Interviewer: The target is a probable addiction module antidote protein from the Telluria group: MALKLSKWDSVEHLQTQQDIALYFDACLEEAGDDVAFITKALGNIARVHGMTELANDIGLGRESLYKALSAEGNPSFATILKVTRALGLQLHVSVAA

The starting minibinder is: QNSSSRTKLLRFFARILERAGIEASDETLRLMVKAFRLGLEFYIDDNGNFWAADEESEKALLQ

Backbone model:
């Protein structure tokens, strides 16, 4: 009998649109001022969705989108808005407590 | 605020582990959140136990 031990990869657990929304919302809460954390979270979601399809939907080259959504990326708000909309997500704001 | 309350990320991890039939302690869930925030590789076994990927990761989690 072998111990079942698999490396944790959050993207493997994004099975539904609701999973994606909950994951991104959770990452936004955790990020604080850490922009790299947010961009990497979107990159993880883009990997599940399909990077080539997403890039086509928003009018970017695949390599450009990949770099923008890496931890080192600095995507414009326009890019973030296009990405979230292409993923079927809607952004909302609330008052910070 | 709410230093003892569950964050959305903690709840997300609990949700997907529960879906997989794995019950994890609050300690395990908090370690998952910390490791995820730090970008550290980790493992969760079928019993809900947290395993750091290496000694460097374990050291970072103790800070």
């Amino acid at each position: 009998m072998a111990l079942k031990l698999s490396k944790w990869d959050s993207v493997e657990h994004l099975q539904t649109q609701q999973d994606i929304a909950l994951y991104f919302d959770a990452c936004l809460e955790e990020a604080g001022d850490d922009v790299a954390f947010i961009t990497k979270a979107l990159g993880n979601i883009a990997r599940v969705h399909g990077m080539t399809e997403l890039a086509n939907d928003i009018g970017l080259g695949r390599e450009s989108l990949y770099k923008a959504l890496s931890a080192e990326g600095n995507p414009s708000f326009a890019t973030i808005l296009k990405v979230t909309r292409a993923l079927g997500l809607q952004l909302h704001v609330s008052v910070a407590a | 605020q709410n230093s003892s309350s569950r964050t959305k990320l903690l709840r997300f991890f609990a949700r997907i582990l529960e879906r997989a039939g794995i019950e994890a302690s609050d300690e395990t869930l908090r370690l998952m959140v910390k490791a995820f925030r730090l970008g550290l590789e980790f493992y969760i076994d079928d019993n809900g136990n947290f395993w750091a990927a290496d000694e460097e990761s374990e050291k970072a989690l103790l800070q």

Designer: Every structure and outcome here is a computed prediction, not a laboratory measurement.

Interviewer: The first step is F12W+E18R+D46N. What happens?

Designer: Binder F12 rests on target L14, L22 and Y23, while binder D46 grazes target K4 and binder E18 has no steady partner. The swaps bring a predicted gain and are kept. The tryptophan also reaches target S10 and H13, and hydrogen-bonds to the D19 backbone, which a phenylalanine ring cannot do. The asparagine bonds to the backbone of target A2 and K4. Either could help.

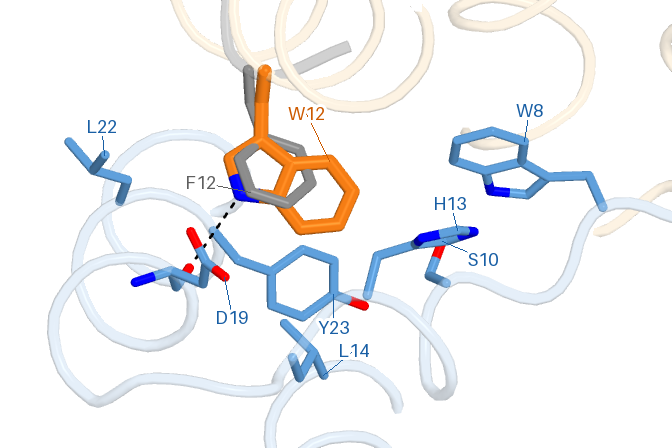
F12W, old side chain gray and new orange, with target H13, D19, L22 and Y23 in blue. In every panel, a dashed line is a polar contact in that particular model; only those that persist from model to model count as bonds in the text.

Interviewer: And R19Y+E41S+Y43R?

Designer: Binder R19 and E41 form salt bridges with target D19 and K7; the tyrosine lies along target L5, S6 and K7. The predicted loss is large. The new arginine preserves that packing, but both bridges vanish, a likely cause.

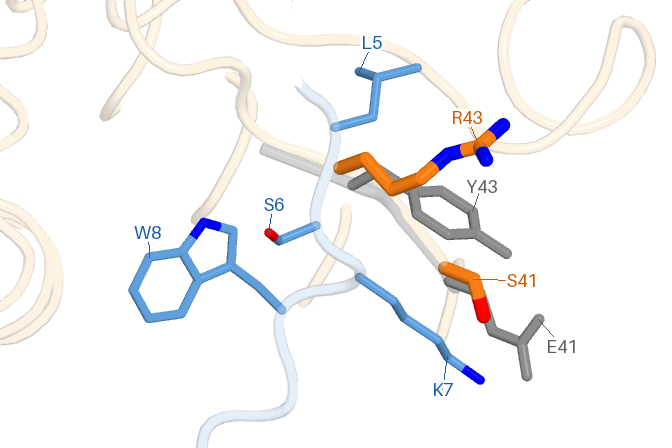
Y43R and E41S beside target L5 through W8.

Interviewer: What about W12F+F36E+N47R+E55K?

Designer: Binder W12 holds its new site, and F36 contacts target Y23, C27 and F37. Binder N47 and E55 touch little or nothing. This comes out behind in the prediction. Position 12 loses its hydrogen bond, and the glutamate, though bonding to target Y23, probably pays for bringing charge into nonpolar surroundings.

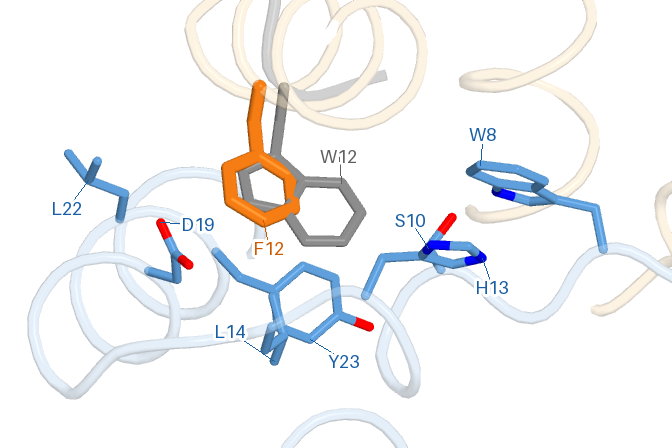
W12F with target H13, D19, L22 and Y23.

Interviewer: How does W12P+F13Y+R37K+E41M fare?

Designer: Besides W12, this replaces binder residues touching target W8, E30 and K7. It gives a large predicted loss. No reliable complex emerges, so contacts cannot explain it, though proline may disrupt the binder's first helix.

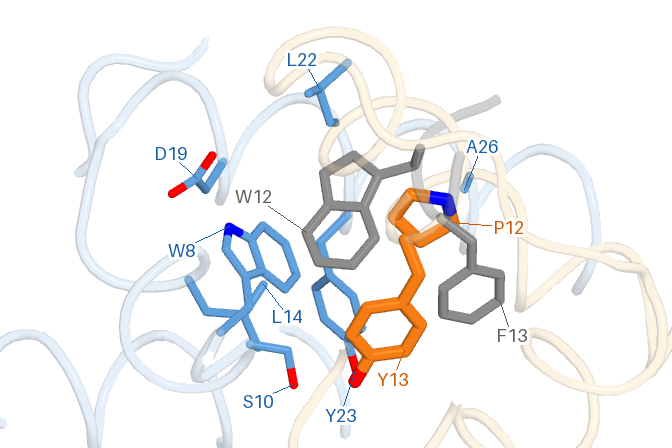
W12P and F13Y with target W8, L22 and Y23.

Interviewer: And W12V+E41W+N46Y?

Designer: The old residues bond to target D19, K7 and K4, respectively. The variant falls far behind in the prediction. Valine reaches only target L22 and Y23, and the salt bridge and several backbone bonds disappear, all plausible costs.

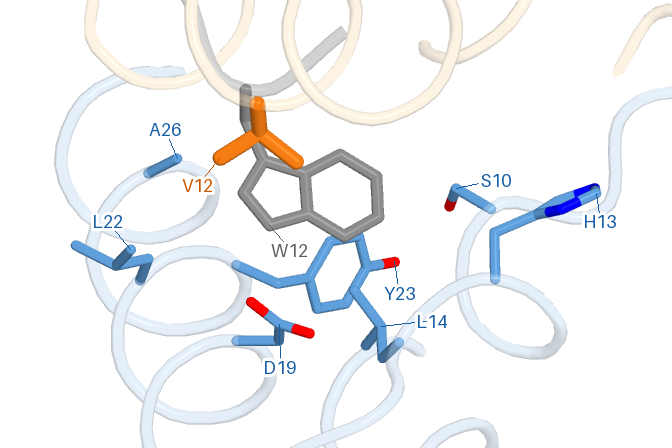
W12V with target L14, L22 and Y23.

Interviewer: What comes of F13L+I16V+F42Y+Y43F?

Designer: The first three positions surround target W8; the fourth lies along target L5 through K7. It is a predicted loss. Those contacts survive, and binder Y42 adds a hydrogen bond to target W8, so the reason is unclear.

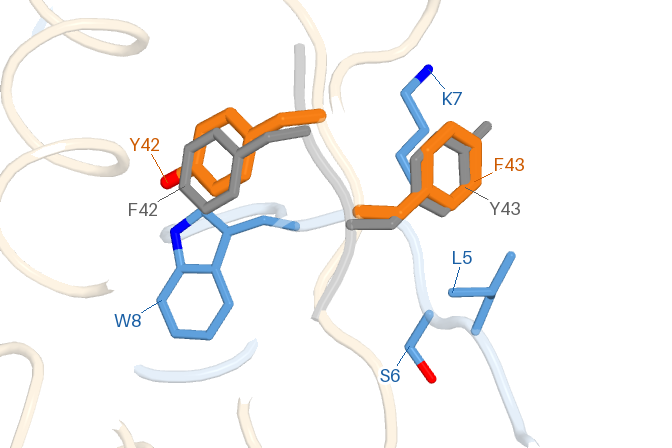
Y43F and F42Y beside target L5 through W8.

Interviewer: What about T7H+D45R+N46E?

Designer: Binder T7 skims target E29 and E30, the aspartate contacts target L3 and L5, and the asparagine holds the neighbouring target backbone. A large predicted loss follows. Binder H7 gains a backbone bond to target E29, but position 46 loses its hydrogen bonds, perhaps loosening the target's N-terminal stretch.

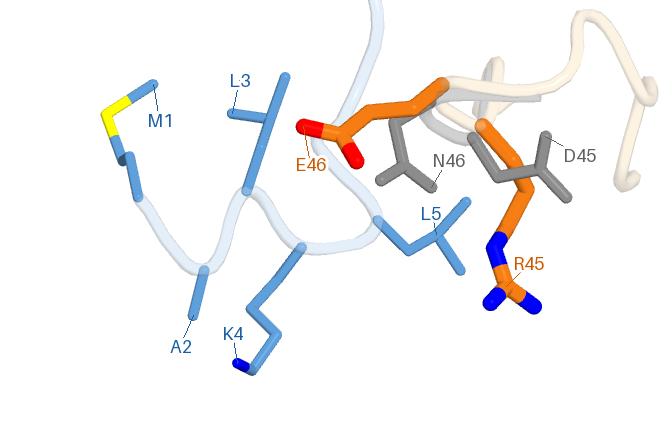
N46E and D45R beside target M1 through L5.

Interviewer: And L9R+R15K+R37N?

Designer: The leucine sits against target A26 and E30, and the arginines pair with target D19 and E30. This comes out far behind, with no dependable predicted arrangement to inspect. Lost helix packing and charge pairing are only guesses.

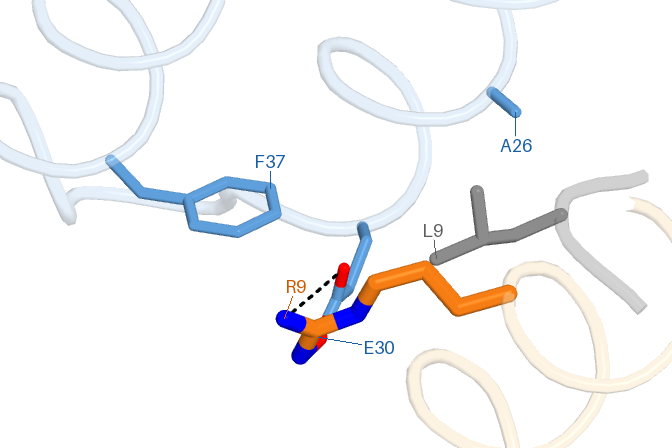
L9R with target A26, E30 and F37.

Interviewer: What does F36Y do alone?

Designer: This phenylalanine, in the binder's second helix, meets target Y23, C27 and F37. Tyrosine comes out ahead in the prediction and joins the best design so far. It contacts target S10, Y23 and F37 and hydrogen-bonds to Y23, suggesting the site suits a ring with a polar tip.

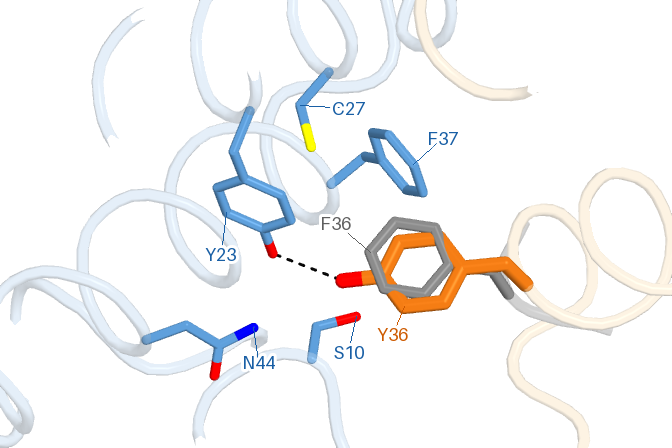
F36Y with target S10, Y23, C27 and F37.

Interviewer: Then T7Y+F13Y+N46K+W51Y?

Designer: These positions touch target E30, W8, K4 and L5, respectively. The prediction shows a large loss. Binder K46 and Y51 have no steady partners, and a backbone bond to target S6 goes, so weaker strand pairing may be responsible.

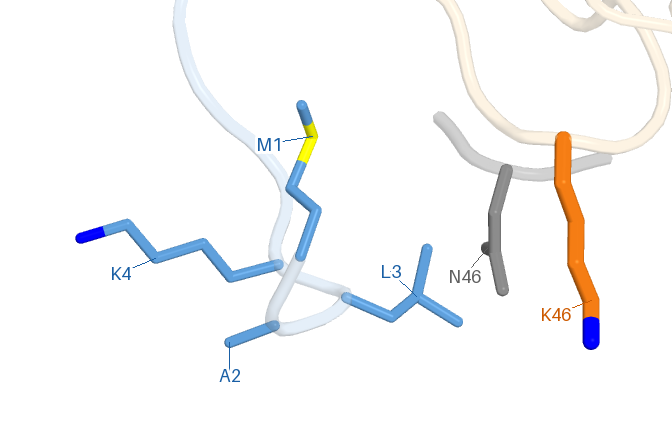
N46K beside target M1 through K4.

Interviewer: How about F13W+M32F+F42W?

Designer: All three nestle against target W8. The swaps land far behind in the prediction. Both tryptophans still touch it, but binder F32 does not, and position 42 loses its backbone bond. The added bulk may crowd the site.

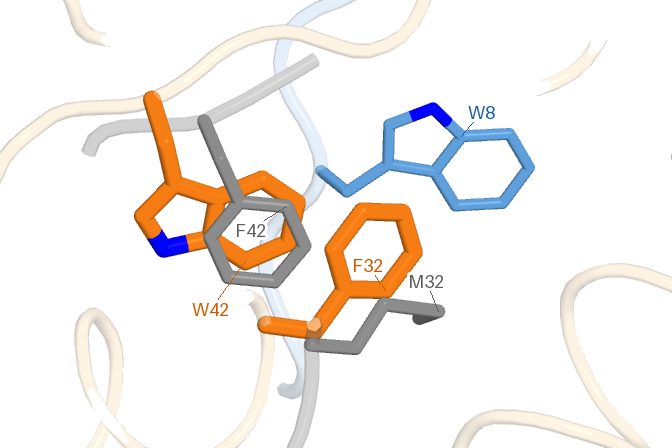
F42W and M32F with target W8.

Interviewer: And N46D by itself?

Designer: The asparagine, in a binder loop, bonds to the backbone of target A2 and K4. Restoring aspartate is a predicted loss. It touches target K4 without those bonds, suggesting that the amide matters: it can donate hydrogen bonds, whereas a carboxylate cannot.

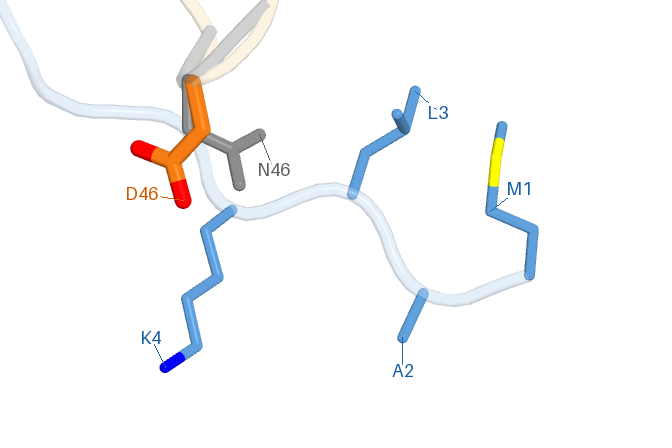
N46D beside target M1 through K4.

Interviewer: What follows from L10Q+I16A+A20E+V33A?

Designer: Binder I16 contacts target W8 and H13, the valine brushes target E30, and the others have no steady contact. This is a predicted gain, and all four carry forward. Binder A16 retains both partners, while the glutamate reaches target H13. That contact or reduced crowding might help, but no swap is isolated.

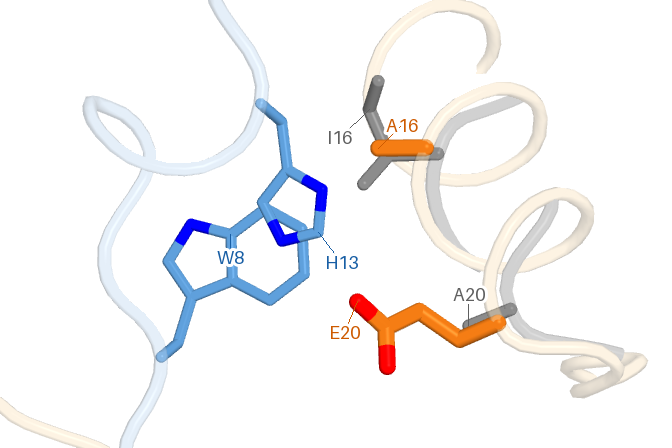
I16A and A20E with target W8 and H13.

Interviewer: And R15E+A16I+M32F+Y36K?

Designer: The arginine engages target Q18, D19 and L22, the middle two touch target W8, and the tyrosine now bonds to target Y23 and N44. The predicted loss is large. Binder E15 disengages, possibly repelled by target D19. The lysine bonds to target S10 and Y23 but lacks the ring's packing.

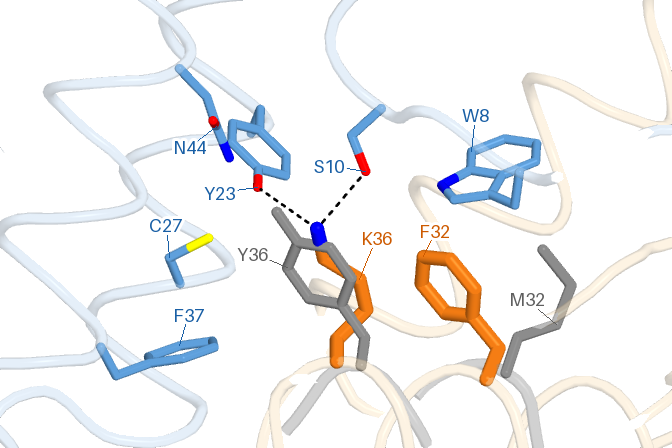
Y36K and M32F with target W8, S10, Y23 and F37.

Interviewer: What about R19N+F42V+Y43M?

Designer: The arginine bonds to target D19 and the H13 backbone; the rings line target L5 through W8. This comes out behind in the prediction. Valine and methionine maintain the strand contacts, so the shorter asparagine's lost bonds are a plausible cause.

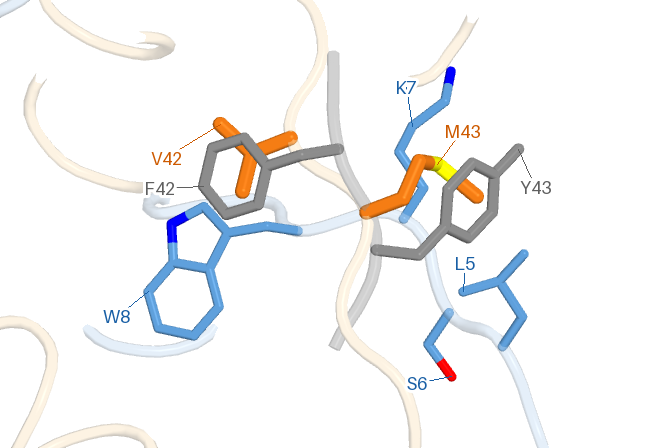
Y43M and F42V beside target L5 through W8.

Interviewer: How does T7Y+F13W+A16L+E20H do?

Designer: The threonine grazes target E29 and E30; the others cover target W8 and H13. It is a large predicted loss. The new tryptophan reaches target D9, but binder W12 loses target H13, and binder L16 and M32 miss target W8. Bigger side chains may displace their neighbours.

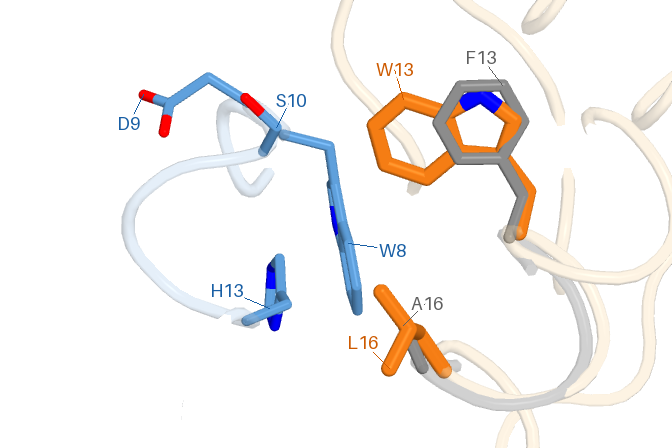
F13W and A16L with target W8, D9 and H13.

Interviewer: And F13Y+R15M+Y43L+I44Q?

Designer: The first two contact target W8 and the D19 region; the others follow target L5 through K7. The variant finishes far behind in the prediction. Strand pairing persists and the glutamine touches target W8, but methionine cannot replace the arginine's polar bonds, which may explain the drop.

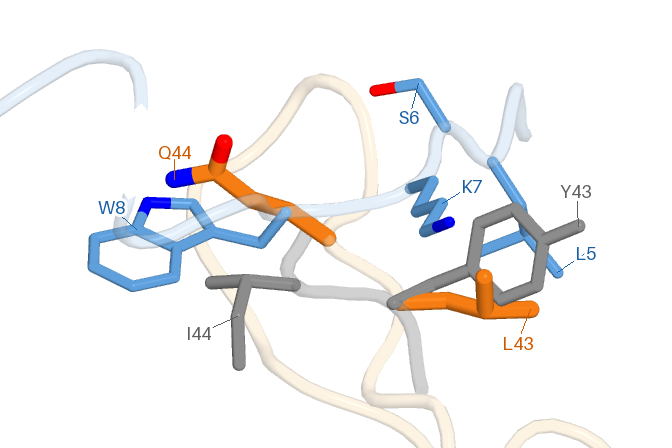
Y43L and I44Q beside target L5 through W8.

Interviewer: Which design is best overall?

Designer: The one carrying L10Q+F12W+I16A+E18R+A20E+V33A+F36Y+D46N, a large predicted gain over the start, with a confidently modelled interface: QNSSSRTKLQRWFARALRREGIEASDETLRLMAKAYRLGLEFYIDNNGNFWAADEESEKALLQ

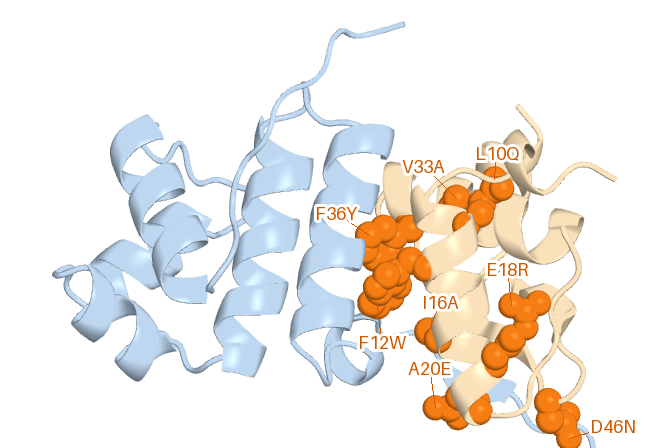
The final complex, target pale blue and binder pale orange, with side chains changed from the start as orange spheres.

Interviewer: What does this target want from a binder?

Designer: The predictions most directly favor tyrosine at binder position 36, combining ring packing with hydrogen bonding, and asparagine at 46, holding the target backbone. Single swaps support both.

The rest is inferred from combined swaps. The predictions favor tryptophan at 12, arginines at 15 and 19 facing target D19, and glutamate at 41 facing target K7. Binder residues 42 to 44 should stay a largely hydrophobic strand along target L5 through W8, with binder F13, A16, M32 and F42 supplying nonpolar packing around that tryptophan. They disfavor extra bulk there, broken salt bridges, charged residues at 36 or 46, and smaller residues or proline at 12.